Minibinder design against the DsbD N-terminal domain

This site posed a problem of mixed chemistry. Exposed aromatic and aliphatic side chains lay among amides, charges and open backbone, much of it in loops, so a binder had to cover greasy patches while accommodating their polar neighbours. The target was a Bacteroidota bacterium protein containing the N-terminal domain of the thiol:disulfide interchange protein DsbD.

Target sequence: MNCCSLFLFVVLSLFGDQQKQFVSFNDTEVRISEEKEILIITLPFTIDEGYHIQAESETLNNLIATEISFEKNGSFDILYYKFSLTNYETVVLNEFSHRVLSDKVEVTLALKFKENKSKKGLGLNGELYYQACDDQRCFFPRSLAFNVAL

Starting minibinder, 63 residues: MRLELSADVEAILDQASFYWFRKGDELYFRVELPAADPEQAREAAEEVRRVYKGNPEIDIRIR

All structures and binding effects here were computed, and however reasonable they look, none was measured.

At the start, the binder's first strand ran along target R137 to F140, with a backbone hydrogen bond between binder F18 and target C138. Its helices flanked target F140, and binder D14 and R22 formed salt bridges with target R142 and E95, respectively. Each candidate was built from and compared with the parent, the best design up to that point. Mutations always refer to the binder.

Candidate 1. V51Y/Y52W was predicted to diminish binding. In the second helix, Y51 kept target F140 but exchanged I64 for Y129. W52 gained target P141 and a hydrogen bond to the N62 backbone, while losing the one to Q131. Two larger rings may have fitted poorly together, and the parent was retained.

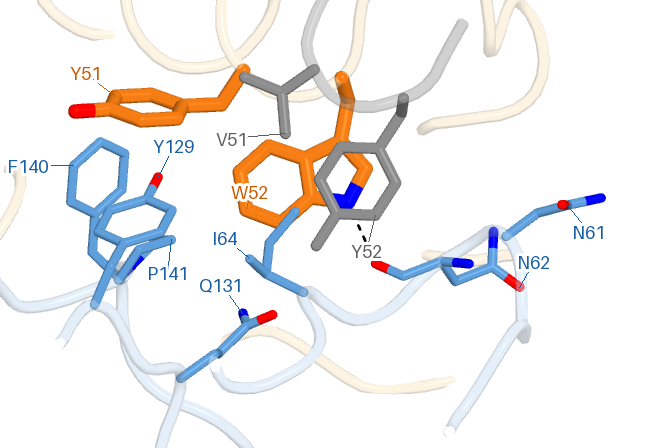
V51Y/Y52W near target N62, I64, Y129, Q131 and F140, with old side chains gray, new ones orange and target residues blue. Throughout, dashed lines are the polar contacts of just the one model drawn; only those that persist from model to model count as bonds in the text.

Candidate 2. F18W alone was predicted to diminish binding sharply and was dropped. The parent's phenylalanine had rested against target C138, F139 and F140, but the mutant could not be placed reliably. The indole was probably too bulky for a position held close to the target by its backbone.

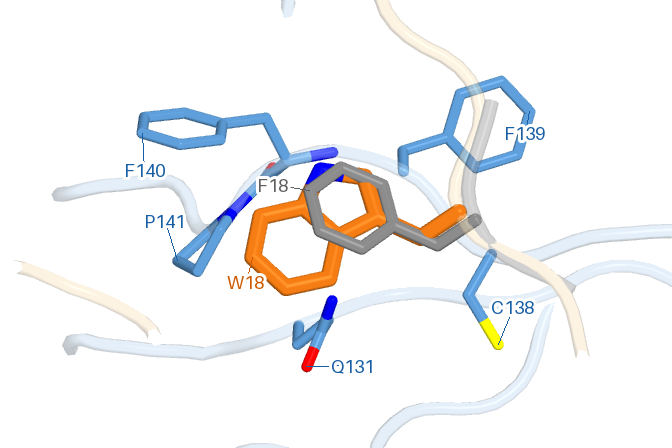
F18W beside target Q131 and C138 to P141.

Candidate 3. D14N/F18W also came with a steep predicted fall in binding and was discarded. No dependable complex emerged. Asparagine removed the first-helix charge that had paired with target R142, but F18W was damaging enough by itself that the cost of D14N remained unknown.

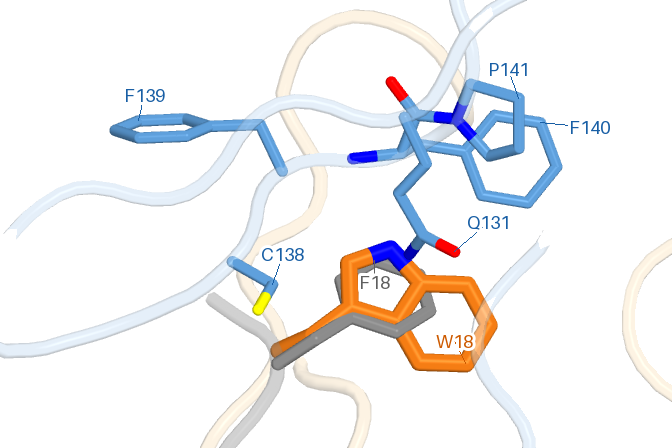
The F18W mutation of this pair, with target Q131 and C138 to P141.

Candidate 4. Binding was predicted to diminish greatly with L13M/V51I, so the parent stayed. Binder L13 had touched target F140 from the first helix, and V51 had touched I64 and F140 from the second. The mutant's placement was uncertain, leaving no contacts to explain why such conservative changes cost so much.

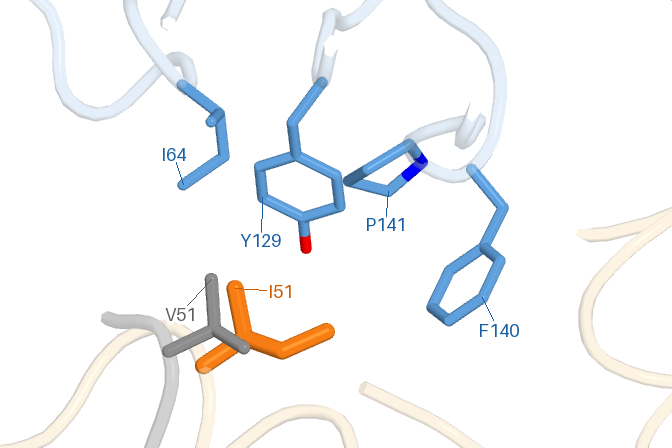
V51I among target I64, Y129, F140 and P141.

Candidate 5. A16Y/F29I was predicted to diminish binding heavily and was set aside. Loop residue A16 had only grazed target C138 to F140, while F29 in the second strand had leaned on target N62 and L63. With no trustworthy model of the complex, neither the added ring nor the β-branched replacement could be singled out.

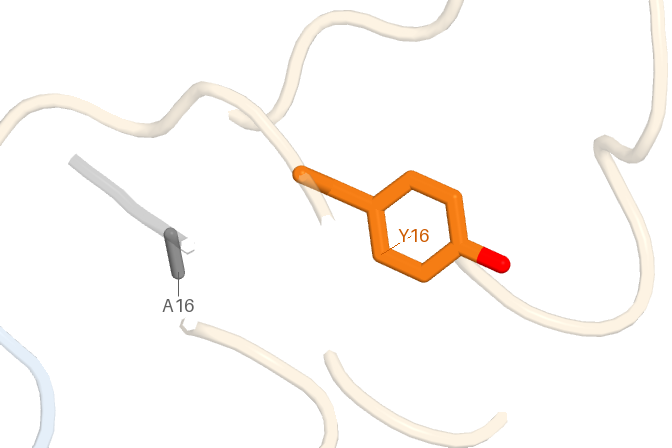
A16Y overlaid on the parent's pose, with no target residue near enough to draw.

Candidate 6. For F18H/R22M, the prediction was diminished binding, and neither mutation was kept. H18 preserved the phenylalanine's contacts and added hydrogen bonds to target Q131 and the F140 backbone. M22, further along the strand, gave up the salt bridge to target E95. The lost ion pair or the cost of burying a polar ring may have outweighed the new bonds.

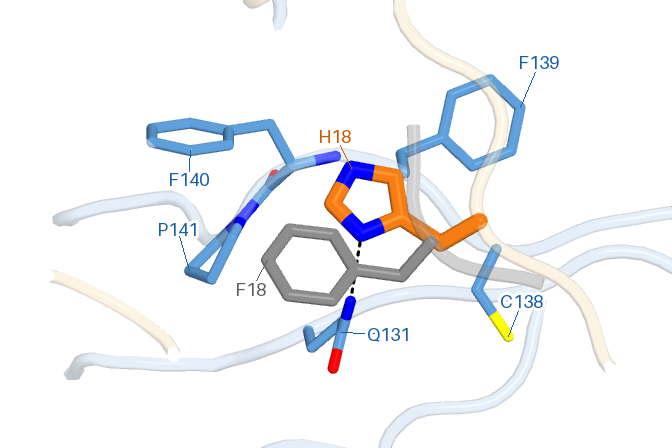
F18H next to target Q131 and C138 to P141.

Candidate 7. L13Y/V48W was predicted to diminish binding severely and went no further. Binder L13 had lain against target F140, and V48 in the second helix had just brushed it. Large aromatics at both positions may have crowded that ring, although the binding mode was too uncertain to show this.

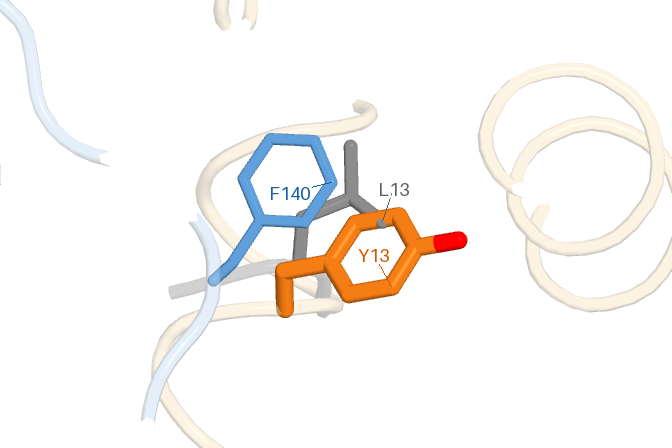
L13Y superimposed on the parent's pose, beside target F140.

Candidate 8. A large predicted loss of binding followed F29R/V51I, leaving the parent in place. The pair put a charge where binder F29 had met target N62 and L63, and enlarged the valine next to target I64 and F140. No reliable pose was found. V51I had now appeared in two large losses, but never alone.

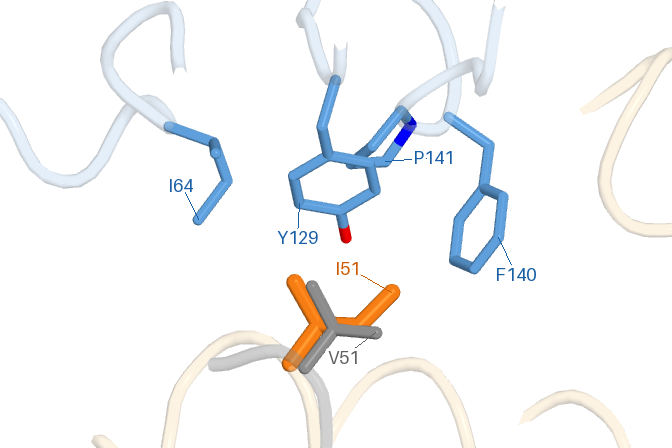
V51I laid onto the parent's pose, near target I64, Y129, F140 and P141.

Candidate 9. F18A/V51R was predicted to leave binding about unchanged and was not adopted. A18 kept the backbone bond and contact with target C138 but no longer reached F139 or F140. R51 held target F140 and lost I64, while binder S17 came against target R137. The ring at position 18 appeared dispensable, though the two mutations could have offset each other.

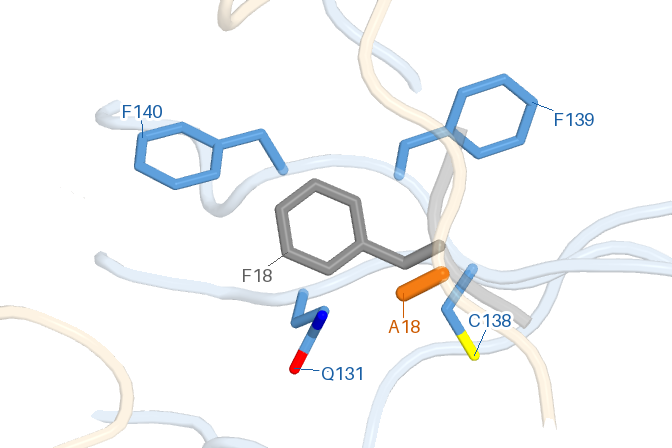
F18A with target Q131, C138, F139 and F140.

Candidate 10. F18Y/V48N was predicted to diminish binding and was rejected. It added a hydroxyl to the ring beside target C138 to F140 and put an amide at the edge of F140. Either polar group might have been costly to bury, but the complex was too poorly defined to tell.

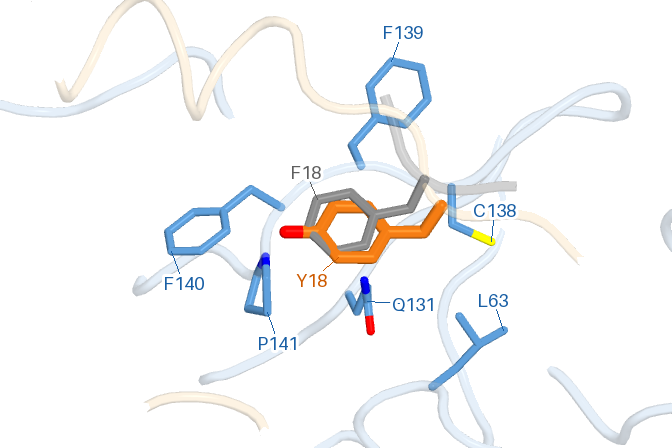
F18Y near target L63, Q131 and C138 to P141.

Candidate 11. By itself, V51E was predicted to diminish binding, so valine stayed. The glutamate lost target I64 and F140 and found no lasting partner. Binder D14 also lost its backbone hydrogen bond to target R142, and binder W20 its packing against target N94. A carboxylate probably suited this nonpolar patch poorly, whereas the longer arginine in candidate 9 could still lie against F140.

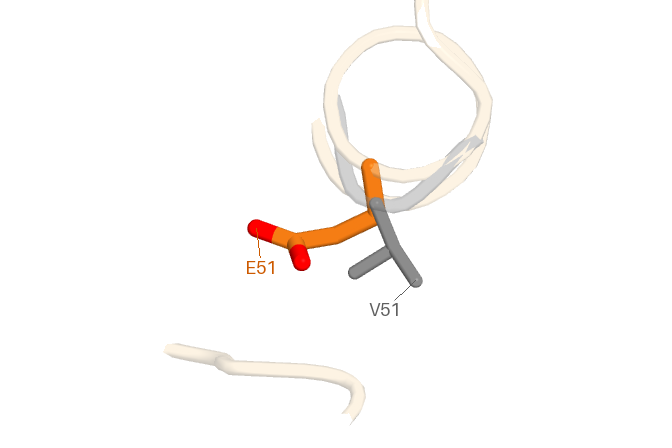
V51E with the parent binder overlaid on the new pose and no target residue within drawing range.

Candidate 12. F18L was predicted to boost binding and became the parent. Leucine kept the backbone bond to target C138 and the packing against C138, F139 and F140. Since the partners were unchanged, the benefit probably lay in fit: leucine offered more nonpolar surface than alanine without a rigid ring.

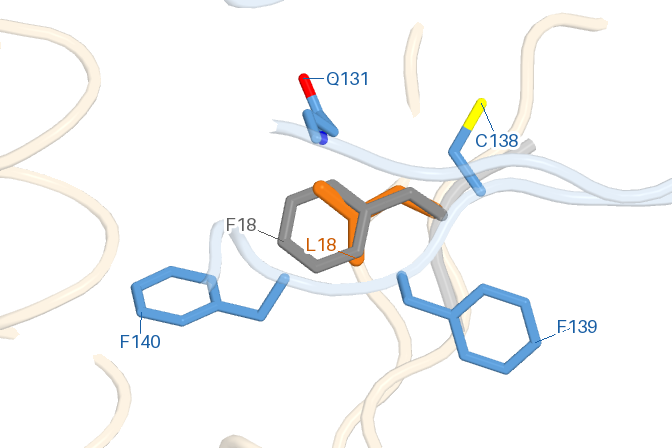
F18L against target Q131, C138, F139 and F140.

Candidate 13. A further predicted boost to binding came from S17L/E57Y, and both mutations were carried forward. In the first strand, S17 had hydrogen-bonded to target R137, whereas L17 nestled against R137 and F139. Binder F29 also reached target C138. Loop position 57 made no persistent target contact before or after, so L17 was the likelier contributor, though it was not tested alone.

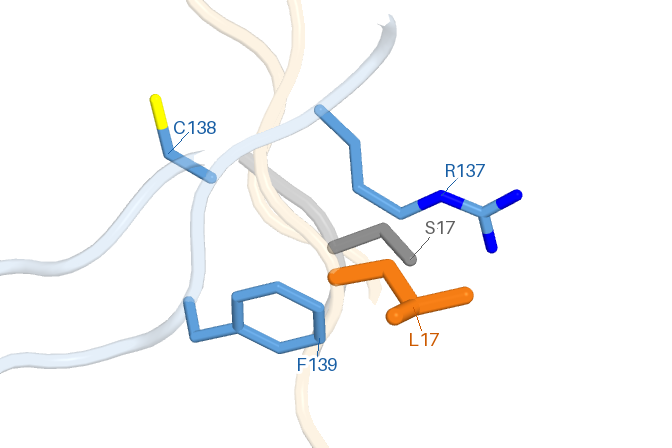
S17L alongside target R137, C138 and F139.

Candidate 14. W20L/Y52F was predicted to boost binding and gave the next parent. Binder W20 had covered target L93, N94 and F96; L20 contacted L63 and L93 and formed a backbone hydrogen bond to N94, while binder R22 took up F96. F52 shed the tyrosine's hydrogen bonds to target N62 and Q131 and sat among I64, Q131, F140 and P141. Binder L18 and E47 lost target F140, but the smaller, less polar pair may have seated the binder better overall.

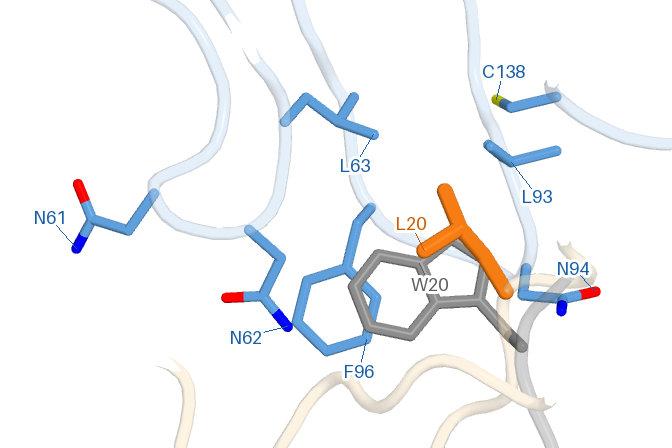
W20L amid target N62, L63, L93, N94 and F96.

Candidate 15. With F21E/F29L, binding was again predicted to be boosted, and the pair was adopted. Binder F21 had only skimmed target N94, and E21 had no stable partner. L29 touched target N62 and L63 lightly, where F29 had pressed on L63, and binder N55 lost target N62. These thinner contacts did not explain the gain.

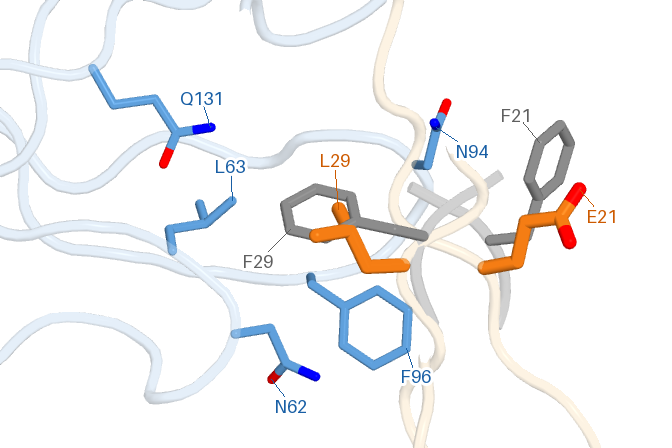
F21E/F29L near target N62, L63, N94, F96 and Q131.

Candidate 16. A11K made no appreciable difference to predicted binding, and the parent was kept. Neither residue at this first-helix position engaged the target consistently. Binder L29 settled against target N62 and L63, while binder D14 and F52 lost packing with target R142 and F140, respectively.

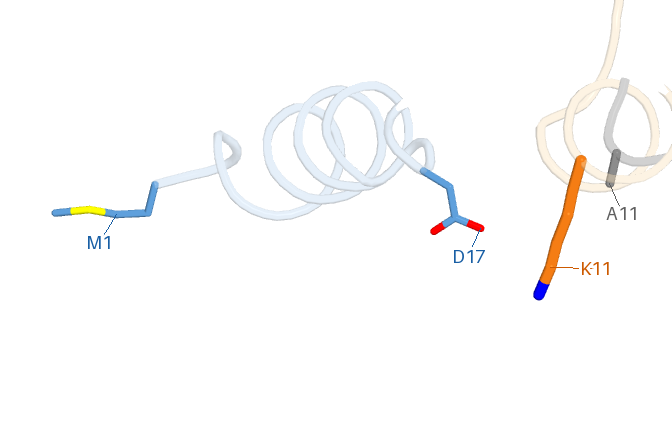
A11K with target M1 and D17.

Candidate 17. L20Q/V51G was predicted to diminish binding markedly and was not kept. Q20 retained the leucine's contacts, but G51 lost target I64, F140 and P141, and binder F52 slipped off F140. New contacts from the binder's N-terminus, including a salt bridge from its R2 to target E127, did not compensate. Glycine may have left a gap and loosened the helix, though burying glutamine could also have contributed.

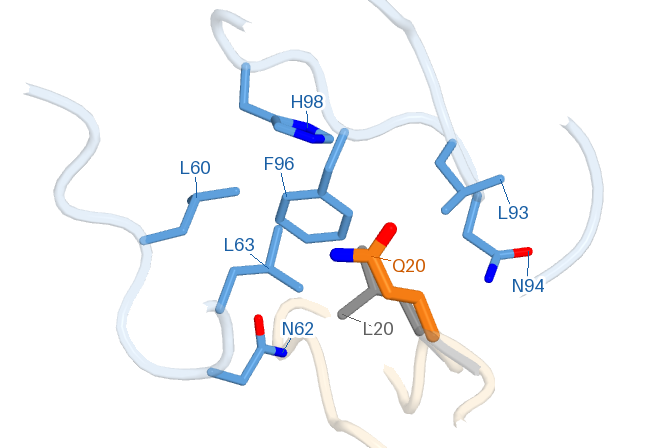
L20Q surrounded by target L60, N62, L63, L93, N94 and F96.

The best design overall was candidate 15, which carried S17L/F18L/W20L/F21E/F29L/Y52F/E57Y and was predicted to bind far better than the start, with a confidently modelled interface.

Final sequence: MRLELSADVEAILDQALLYLERKGDELYLRVELPAADPEQAREAAEEVRRVFKGNPYIDIRIR

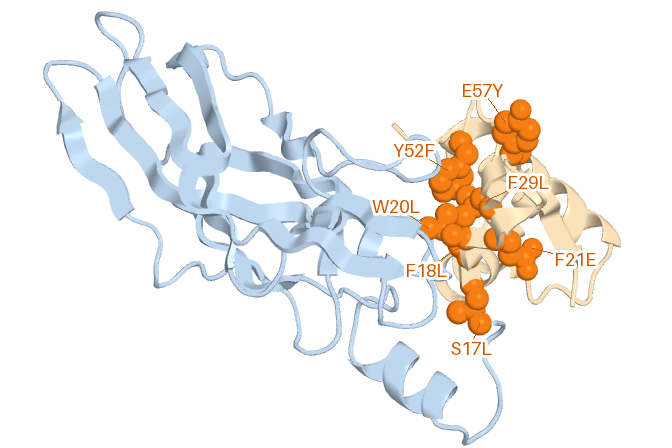
The final complex, with the target pale blue, the binder pale orange and side chains differing from the start as orange spheres.

For this target, the predictions favored a binder strand anchored by backbone hydrogen bonds, from position 18 to target C138 and from 20 to target N94, and lined with medium-sized nonpolar side chains. Leucine was favored at 18, against target C138 and F139. It also featured in the paired gains at 17, against target R137 and F139, and at 20, against target L63 and L93. Binder L13, V48, V51 and F52 enclosed target F140, with the latter two also covering I64, while binder L27 met target L60, N62 and F96. The salt bridges from binder D14 to target R142 and binder R22 to target E95 persisted, although neither was tested in isolation.

The clearest things to avoid, by these predictions, were tryptophan at 18 and glutamate at 51. Paired mutations also counted, less directly, against polar rings at 18, added bulk around target F140, isoleucine or glycine at 51, and isoleucine or arginine at 29. Close nonpolar fit appeared to matter more than larger rings or extra side-chain hydrogen bonds.